Substitutions in a nanobody against Immunity protein 50

The target is Immunity protein 50 of a polymorphic toxin system, from Paenibacillus sp. CF384.

Target sequence: MWVDCLDRNIFIKSLYREVPHLKDIRINGLSIKDEGNRVTLGFDMPYYAEFPPQKWSGLGYRLIFVEVDLFGIKELAIKSSKNTYRGDILIEKDDNHILNVKIEGAVNATIQAECGLIQRVSAY

Starting nanobody, numbered sequentially along the chain: QVQLVESGGGLVQVGGSLRLSCVVSGSSSSSYLIGWYRQAPGKRREMVADITKDGDPEYAGSVKGRFTISRDNAKKTSYLQMNNVKPEDTGVYYCRLYYSSSYWGQGTQVTVSS

Structure prediction before any mutation:
């Protein structure tokens, strides 16, 4: 599963029986920071939590936003000819433990990083 | 450049407490995330706890309620308070820093005895 490739994955795993694949999702943003040493990827989960925490009860939340930070960037390519990004996100580790992130859809991206983590998981 | 030095390991009795420290040197800015990992003999290194720069902690289920992670950004130090320790807590404890890349310390041994 894509979440198993990332650190800080305990909370998001508690929200679902099985964390869904990232197919045809809203991609909130892709940011290059720290002189290219960090890439931030923001997206919505394909559906709301199956097991939401008590603190979200009664607030009318219907969506889950996730922010992933990638560190030790070895390769970064982004190509887009439109806005309103939707697509698929694939996250895998190779045999050398390098994180490979691929985005396909309204935006196309390839990112190789030494590691990654889930920086934020929020409902809205 | 960036170096992480763990300290505070040692022998502790079951049910006892121990406090580990990790001092970061060579960093010019605040770390983004600091974590503690442990490795028991013959096992893979596993996450114990981590904490964001804003103080938001996350814990492995096996230590939640017993261990507390904290950080002092002015001293560039993270602490792992280990309470009510169990034999399965025995291992080498490593701190990990996410900054421009991932950095590891050399580890400190914790041994829980009955």
């Amino acid at each position: 599963m894509w979440v198993d490739c990332l650190d800080r994955n305990i909370f998001i795993k508690s929200l679902y029986r099985e964390v869904p694949h990232l197919k045809d999702i809203r991609i909130n943003g892709l940011s290059i920071k720290d002189e290219g040493n960090r890439v931030t990827l923001g997206f919505d989960m394909p559906y709301y939590a199956e097991f939401p925490p008590q603190k979200w009860s009664g607030l009318g939340y219907r969506l889950i936003f996730v922010e992933v930070d990638l560190f030790g960037i070895k390769e970064l390519a982004i190509k887009s000819s439109k806005n309103t990004y939707r697509g698929d996100i694939l996250i895998e580790k190779d045999d050398n433990h390098i994180l490979n992130v691929k985005i396909e859809g309204a935006v196309n991206a390839t990112i190789q990083a030494e590691c990654g983590l889930i920086q934020r998981v929020s409902a809205y | 450049q960036v170096q992480l030095v763990e300290s505070g390991g040692g022998l502790v009795q079951v049910g006892g407490s121990l406090r580990l420290s990790c001092v970061v040197s060579g960093s010019s800015s605040s770390s983004y995330l600091i974590g503690w990992y442990r490795q028991a003999p013959g096992k893979r290194r596993e996450m114990v706890a981590d904490i964001t720069k804003d103080g938001d902690p996350e814990y492995a289920g096996s230590v939640k309620g017993r261990f507390t992670i904290s950080r002092d950004n002015a001293k560039k130090t993270s602490y792992l308070q280990m309470n009510n320790v169990k034999p399965e807590d025995t291992g080498v404890y490593y701190c990990r820093l996410y900054y421009s890349s991932s950095y590891w310390g050399q580890g400190t041994q914790v041994t829980v005895s009955s």

All structures and outcomes here come from computation, not from an assay.

Arg96→Val, applied to the starting baseline, yields a predicted looser binder. Arg96, in CDR3, forms a salt bridge with target Asp7. Valine is short and uncharged and cannot supply that pairing, which probably explains the decline, although the variant's pose is too uncertain to show its contacts.

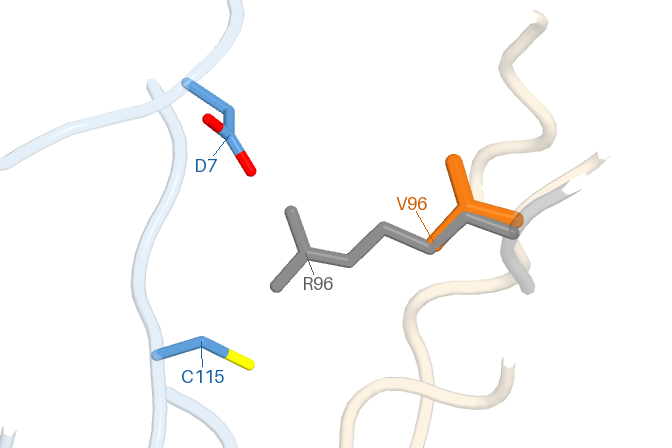
Arg96→Val near target Asp7 and Cys115, with the old side chain gray, the new one orange and target residues blue. Throughout, dashed lines are the polar contacts of just the one model drawn; only those that persist from model to model count as bonds in the text.

The predicted effect of Tyr59→His on target engagement is negligible. This CDR2 position only grazes target Ile10, whichever ring it carries, so there seems to be little contact to lose. The baseline keeps tyrosine.

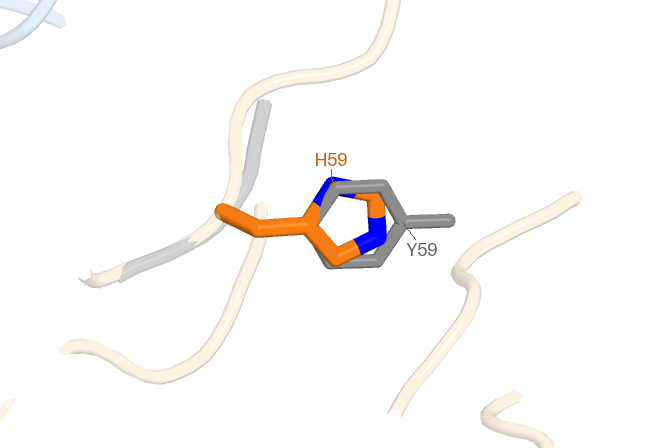
Tyr59→His, with no target residue close enough to draw.

Tyr59→Gln leaves modelled binding about as it is. The flexible amide makes the same glancing contact with target Ile10, suggesting that an aromatic ring is not needed here. The baseline is unchanged.

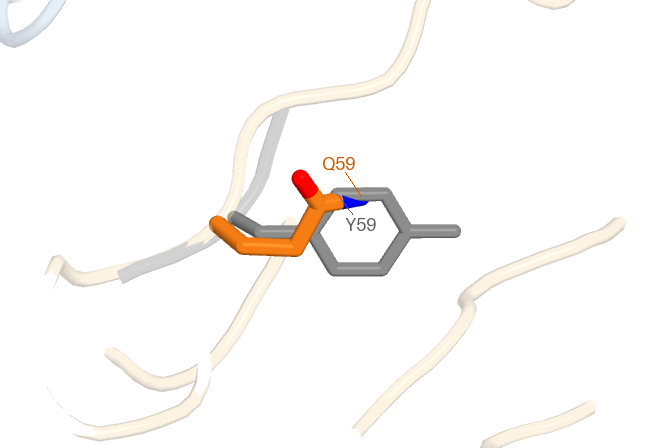
Tyr59→Gln, with no target residue near enough to appear.

Glu58→Trp yields a much looser binder in the prediction. Glu58, in CDR2, lies against target Arg8 and Ile10 and hydrogen-bonds to the backbone of target Phe11. The variant cannot be placed reliably. A large, rigid indole may not fit this space, and it cannot accept a hydrogen bond as the carboxylate can.

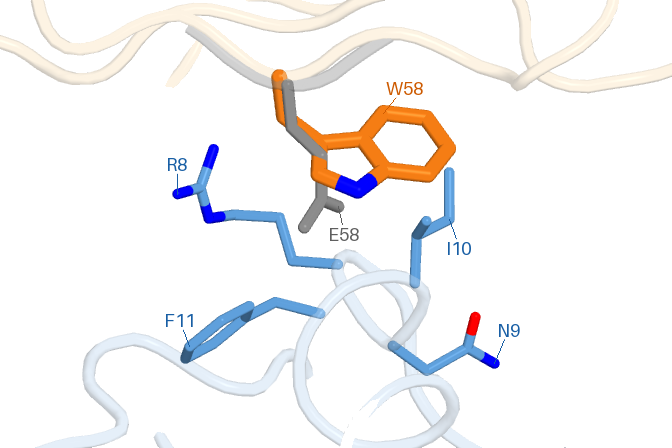
Glu58→Trp laid onto the baseline's pose, beside target Arg8, Asn9, Ile10 and Phe11.

With Tyr59→Ile, predicted engagement is comparable to the baseline. Isoleucine, like tyrosine, just brushes target Ile10. The neighboring binder residue Glu58 gains a hydrogen bond to the backbone of that same Ile10, but this brings no clear benefit, and the substitution is not kept.

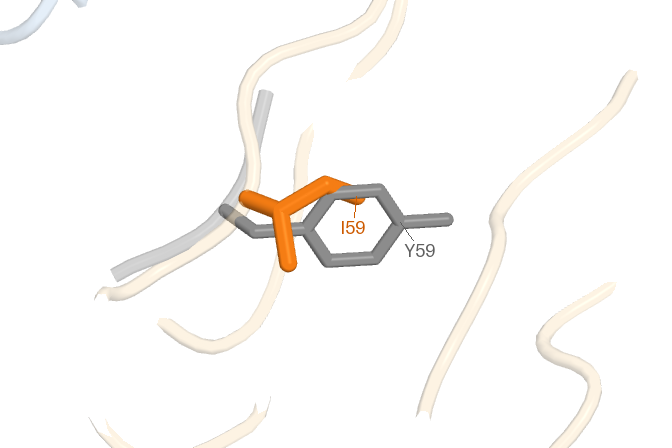
Tyr59→Ile, with no target residue within drawing range.

Tyr59→Pro weakens predicted binding and leaves the pose uncertain. Losing tyrosine's faint contact with target Ile10 is an unlikely cause, since other replacements are tolerated. Proline removes a backbone NH and restricts the chain's geometry, so it may disturb the stretch that positions binder Glu58.

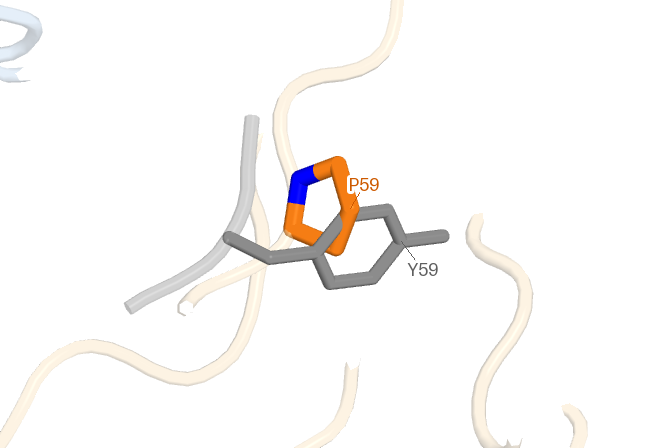
Tyr59→Pro, shown without target residues because none is close enough.

Glu58→Leu yields a binder predicted to be equivalent to the baseline. Leucine still rests against target Arg8 but gives up the contacts with target Ile10 and Phe11. Binder Met47 also loses its contact with Ile10, and binder Asp56 its salt bridge and backbone hydrogen bond to Arg8. In exchange, binder Ser31 hydrogen-bonds to target Asp34, and the backbone of binder Tyr99 to that of target Gly72.

These shifts may offset one another, and the baseline retains glutamate. Since leucine is tolerated, tryptophan's size or shape is a likelier problem than the missing carboxylate alone.

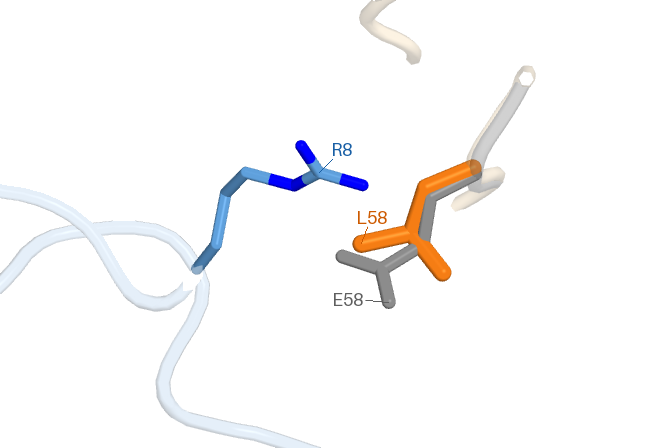
Glu58→Leu beside target Arg8, with the old binder laid onto the new pose.

Asp50→Gln reduces computed engagement. Asp50, in CDR2, sits against target Arg8 and forms a salt bridge with it. Glutamine is longer and neutral, and the variant has no dependable pose. The likely lesson is that Arg8 is better served by a short acidic partner here.

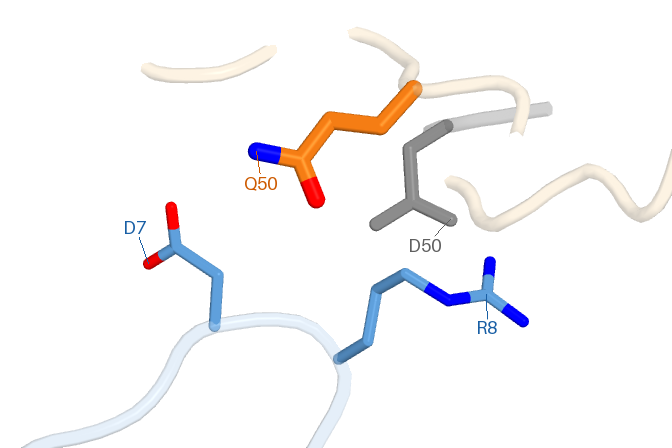
Asp50→Gln near target Asp7 and Arg8.

Tyr32→Ile strengthens predicted binding. In CDR1, tyrosine contacts target Phe71, whereas isoleucine contacts both Phe71 and target Arg38. The compact, branched hydrocarbon may fit better between the phenyl ring and the arginine side chain. This variant becomes the baseline.

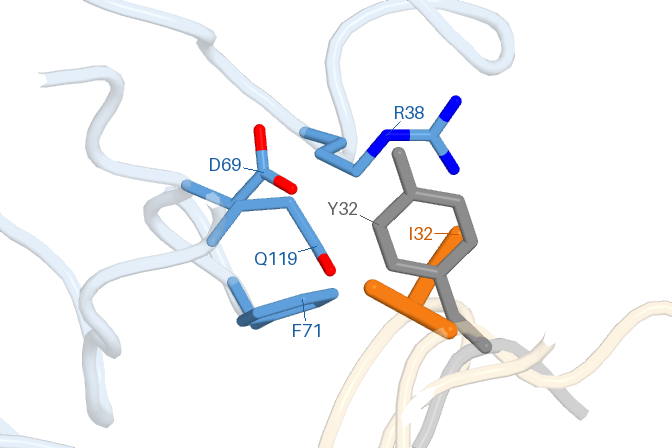
Tyr32→Ile among target Arg38, Asp69, Phe71 and Gln119.

Tyr59→Met, applied to the new baseline, yields a binder of similar predicted strength. Methionine is flexible and hydrophobic, yet it too only skims target Ile10, apparently too far out to add useful packing. Tyrosine stays.

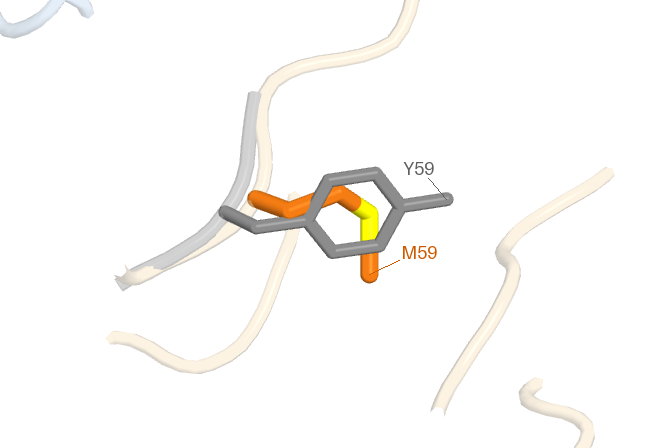
Tyr59→Met, with no target residue close enough to show.

Ser101→Arg improves modelled engagement. Serine at this CDR3 position hydrogen-bonds to target Glu114. Arginine lies against that glutamate and forms a salt bridge with it, so charge pairing plausibly accounts for the gain. Arg101 joins Ile32 in the baseline.

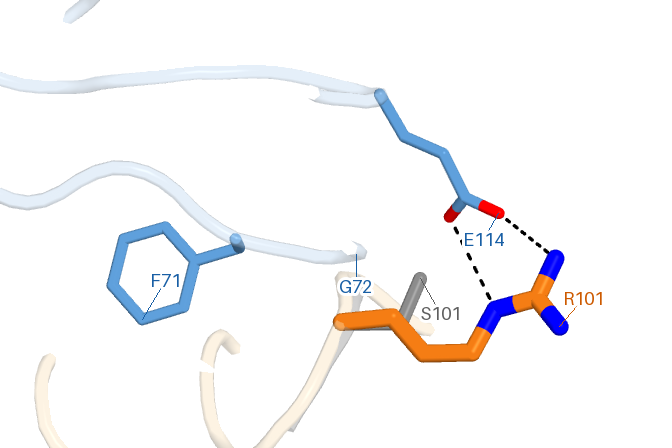
Ser101→Arg near target Phe71, Gly72 and Glu114.

Ser100→Arg is predicted to strengthen binding. Ser100, also in CDR3, contacts target Asn37 and makes a backbone-to-backbone hydrogen bond with target Gly72. Arginine preserves both, adds packing against target Asp34, and forms salt bridges with Asp34 and Glu35. Its length and positive charge appear well matched to this acidic loop, and it is carried forward.

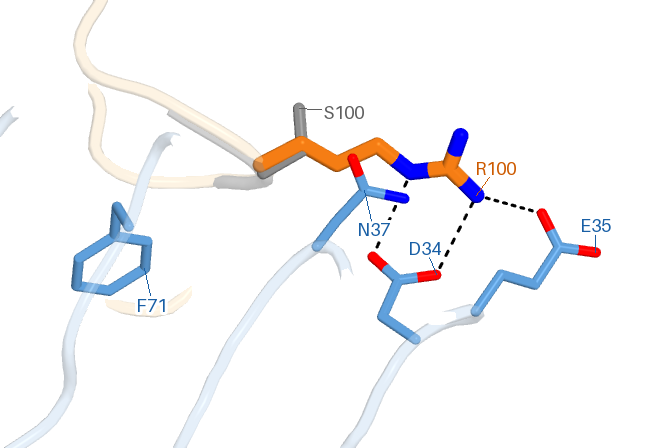
Ser100→Arg near target Asp34, Glu35, Asn37 and Phe71.

Glu58→Trp, applied to the baseline that now carries Ile32, Arg100 and Arg101, yields a far looser predicted binder. Glutamate's contacts with target Arg8, Ile10 and Phe11 again give way to an uncertain pose. The gains in CDR1 and CDR3 do not seem to make up for a bulky ring here.

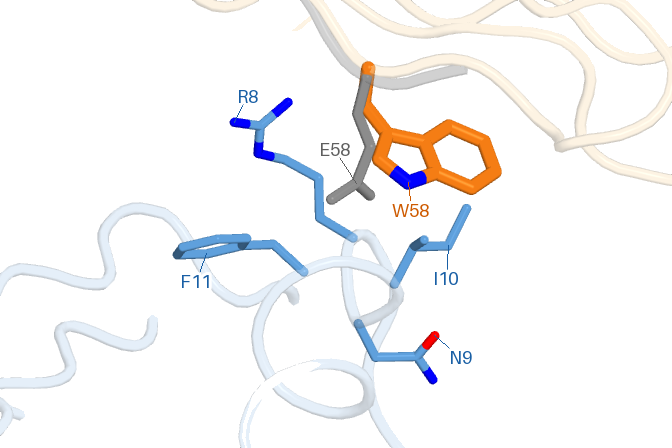
Glu58→Trp superimposed on the baseline's pose, with target Arg8, Asn9, Ile10 and Phe11.

Arg100→Gly sharply reduces predicted engagement. The backbone hydrogen bond to target Gly72 survives, but the salt bridges to target Asp34 and Glu35 vanish, along with the packing on Asp34 and Asn37. Binder Arg101 picks up packing against target Glu114, which does not compensate. The side chain at position 100 thus appears to matter greatly, and glycine may also make the loop more flexible.

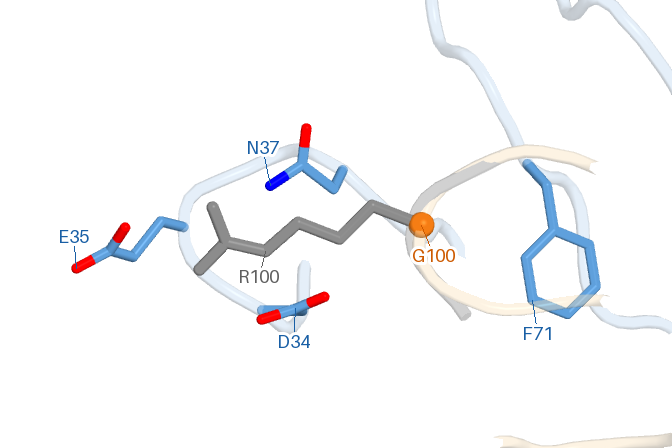
Arg100→Gly near target Asp34, Glu35, Asn37 and Phe71.

Tyr59→Phe leaves computed binding essentially where it is. Removing the hydroxyl preserves the marginal contact with target Ile10, as fits a position on the rim of the interface. The baseline stands.

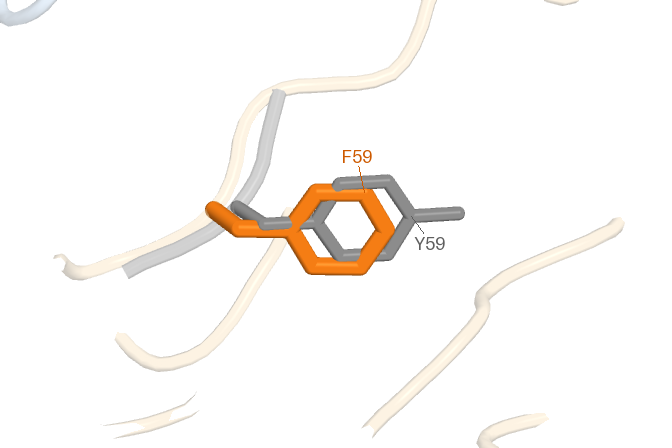
Tyr59→Phe, with no target residue near enough to draw.

Tyr99→Trp yields a predicted match for the baseline. Although it lies in CDR3 between two residues that engage the target, tyrosine here only brushes target Asp34 and Phe71. The larger ring does no more, and it is not adopted.

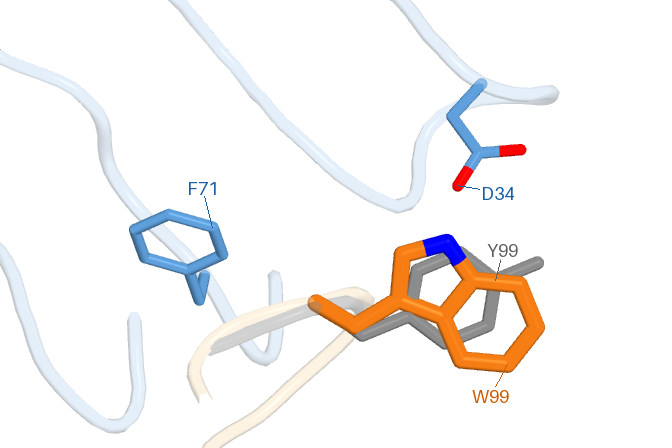
Tyr99→Trp near target Asp34 and Phe71.

Arg100→His lowers modelled engagement. Histidine keeps the contact with target Asn37 and the backbone bond to target Gly72, but loses the packing on target Asp34 and both salt bridges. It is shorter than arginine and mostly neutral at physiological pH, which probably leaves the acidic loop without a partner. The retained Asn37 contact may explain why it costs less than glycine.

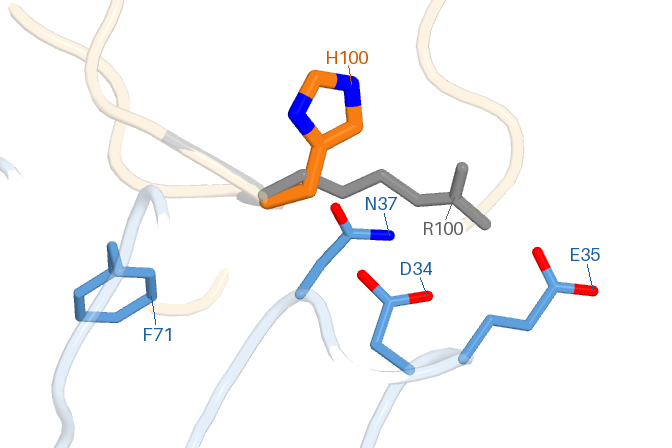
Arg100→His beside target Asp34, Glu35, Asn37 and Phe71.

Asp56→Pro weakens binding in the prediction. Asp56, in CDR2, holds target Arg8 through both a backbone hydrogen bond and a salt bridge. Proline keeps only the backbone bond, while binder Arg101 gains packing against target Glu114. The lost charge pair is a plausible cause, though the Glu58→Leu variant also loses it without a net penalty, so proline's rigidity may contribute.

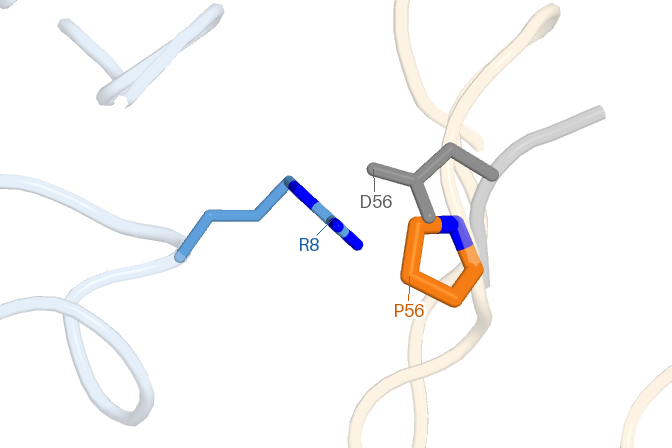
Asp56→Pro beside target Arg8.

The best design overall carries Tyr32→Ile/Ser100→Arg/Ser101→Arg. It is predicted to bind far better than the starting nanobody, and its interface is modelled with confidence.

Final sequence: QVQLVESGGGLVQVGGSLRLSCVVSGSSSSSILIGWYRQAPGKRREMVADITKDGDPEYAGSVKGRFTISRDNAKKTSYLQMNNVKPEDTGVYYCRLYYRRSYWGQGTQVTVSS

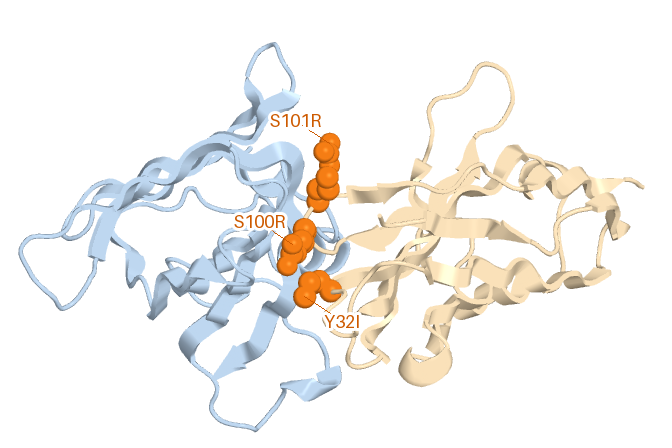
The final complex, with the target pale blue, the binder pale orange and the side chains that differ from the start as orange spheres.

For this target, the predictions favor a binder that complements its charges. In CDR3, long, positive side chains are preferred: Arg96 for target Asp7, Arg100 for target Asp34 and Glu35, and Arg101 for target Glu114. In CDR2, the acidic Asp50 and Asp56 pair with target Arg8, which binder Leu33, Thr52 and Glu58 also contact.

Between these charges, the predictions favor close packing. A compact hydrophobic residue, Ile32, suits target Arg38 and Phe71. Binder Tyr98 hydrogen-bonds to target Asp7 and lies across Phe71, Cys115 and Leu117, while Leu33 also reaches Leu117 and framework Met47 meets target Ile10. Positions 33, 47, 52 and 98 are never varied, so their roles rest on modelled contacts alone.

Binder position 58 accepts glutamate or leucine, while position 59 tolerates varied side chains and position 99 either aromatic tried, all without predicted gain. The predictions disfavor tryptophan at 58, proline at 56 or 59, and the charge-removing substitutions tried at 50, 96 and 100, especially glycine at 100.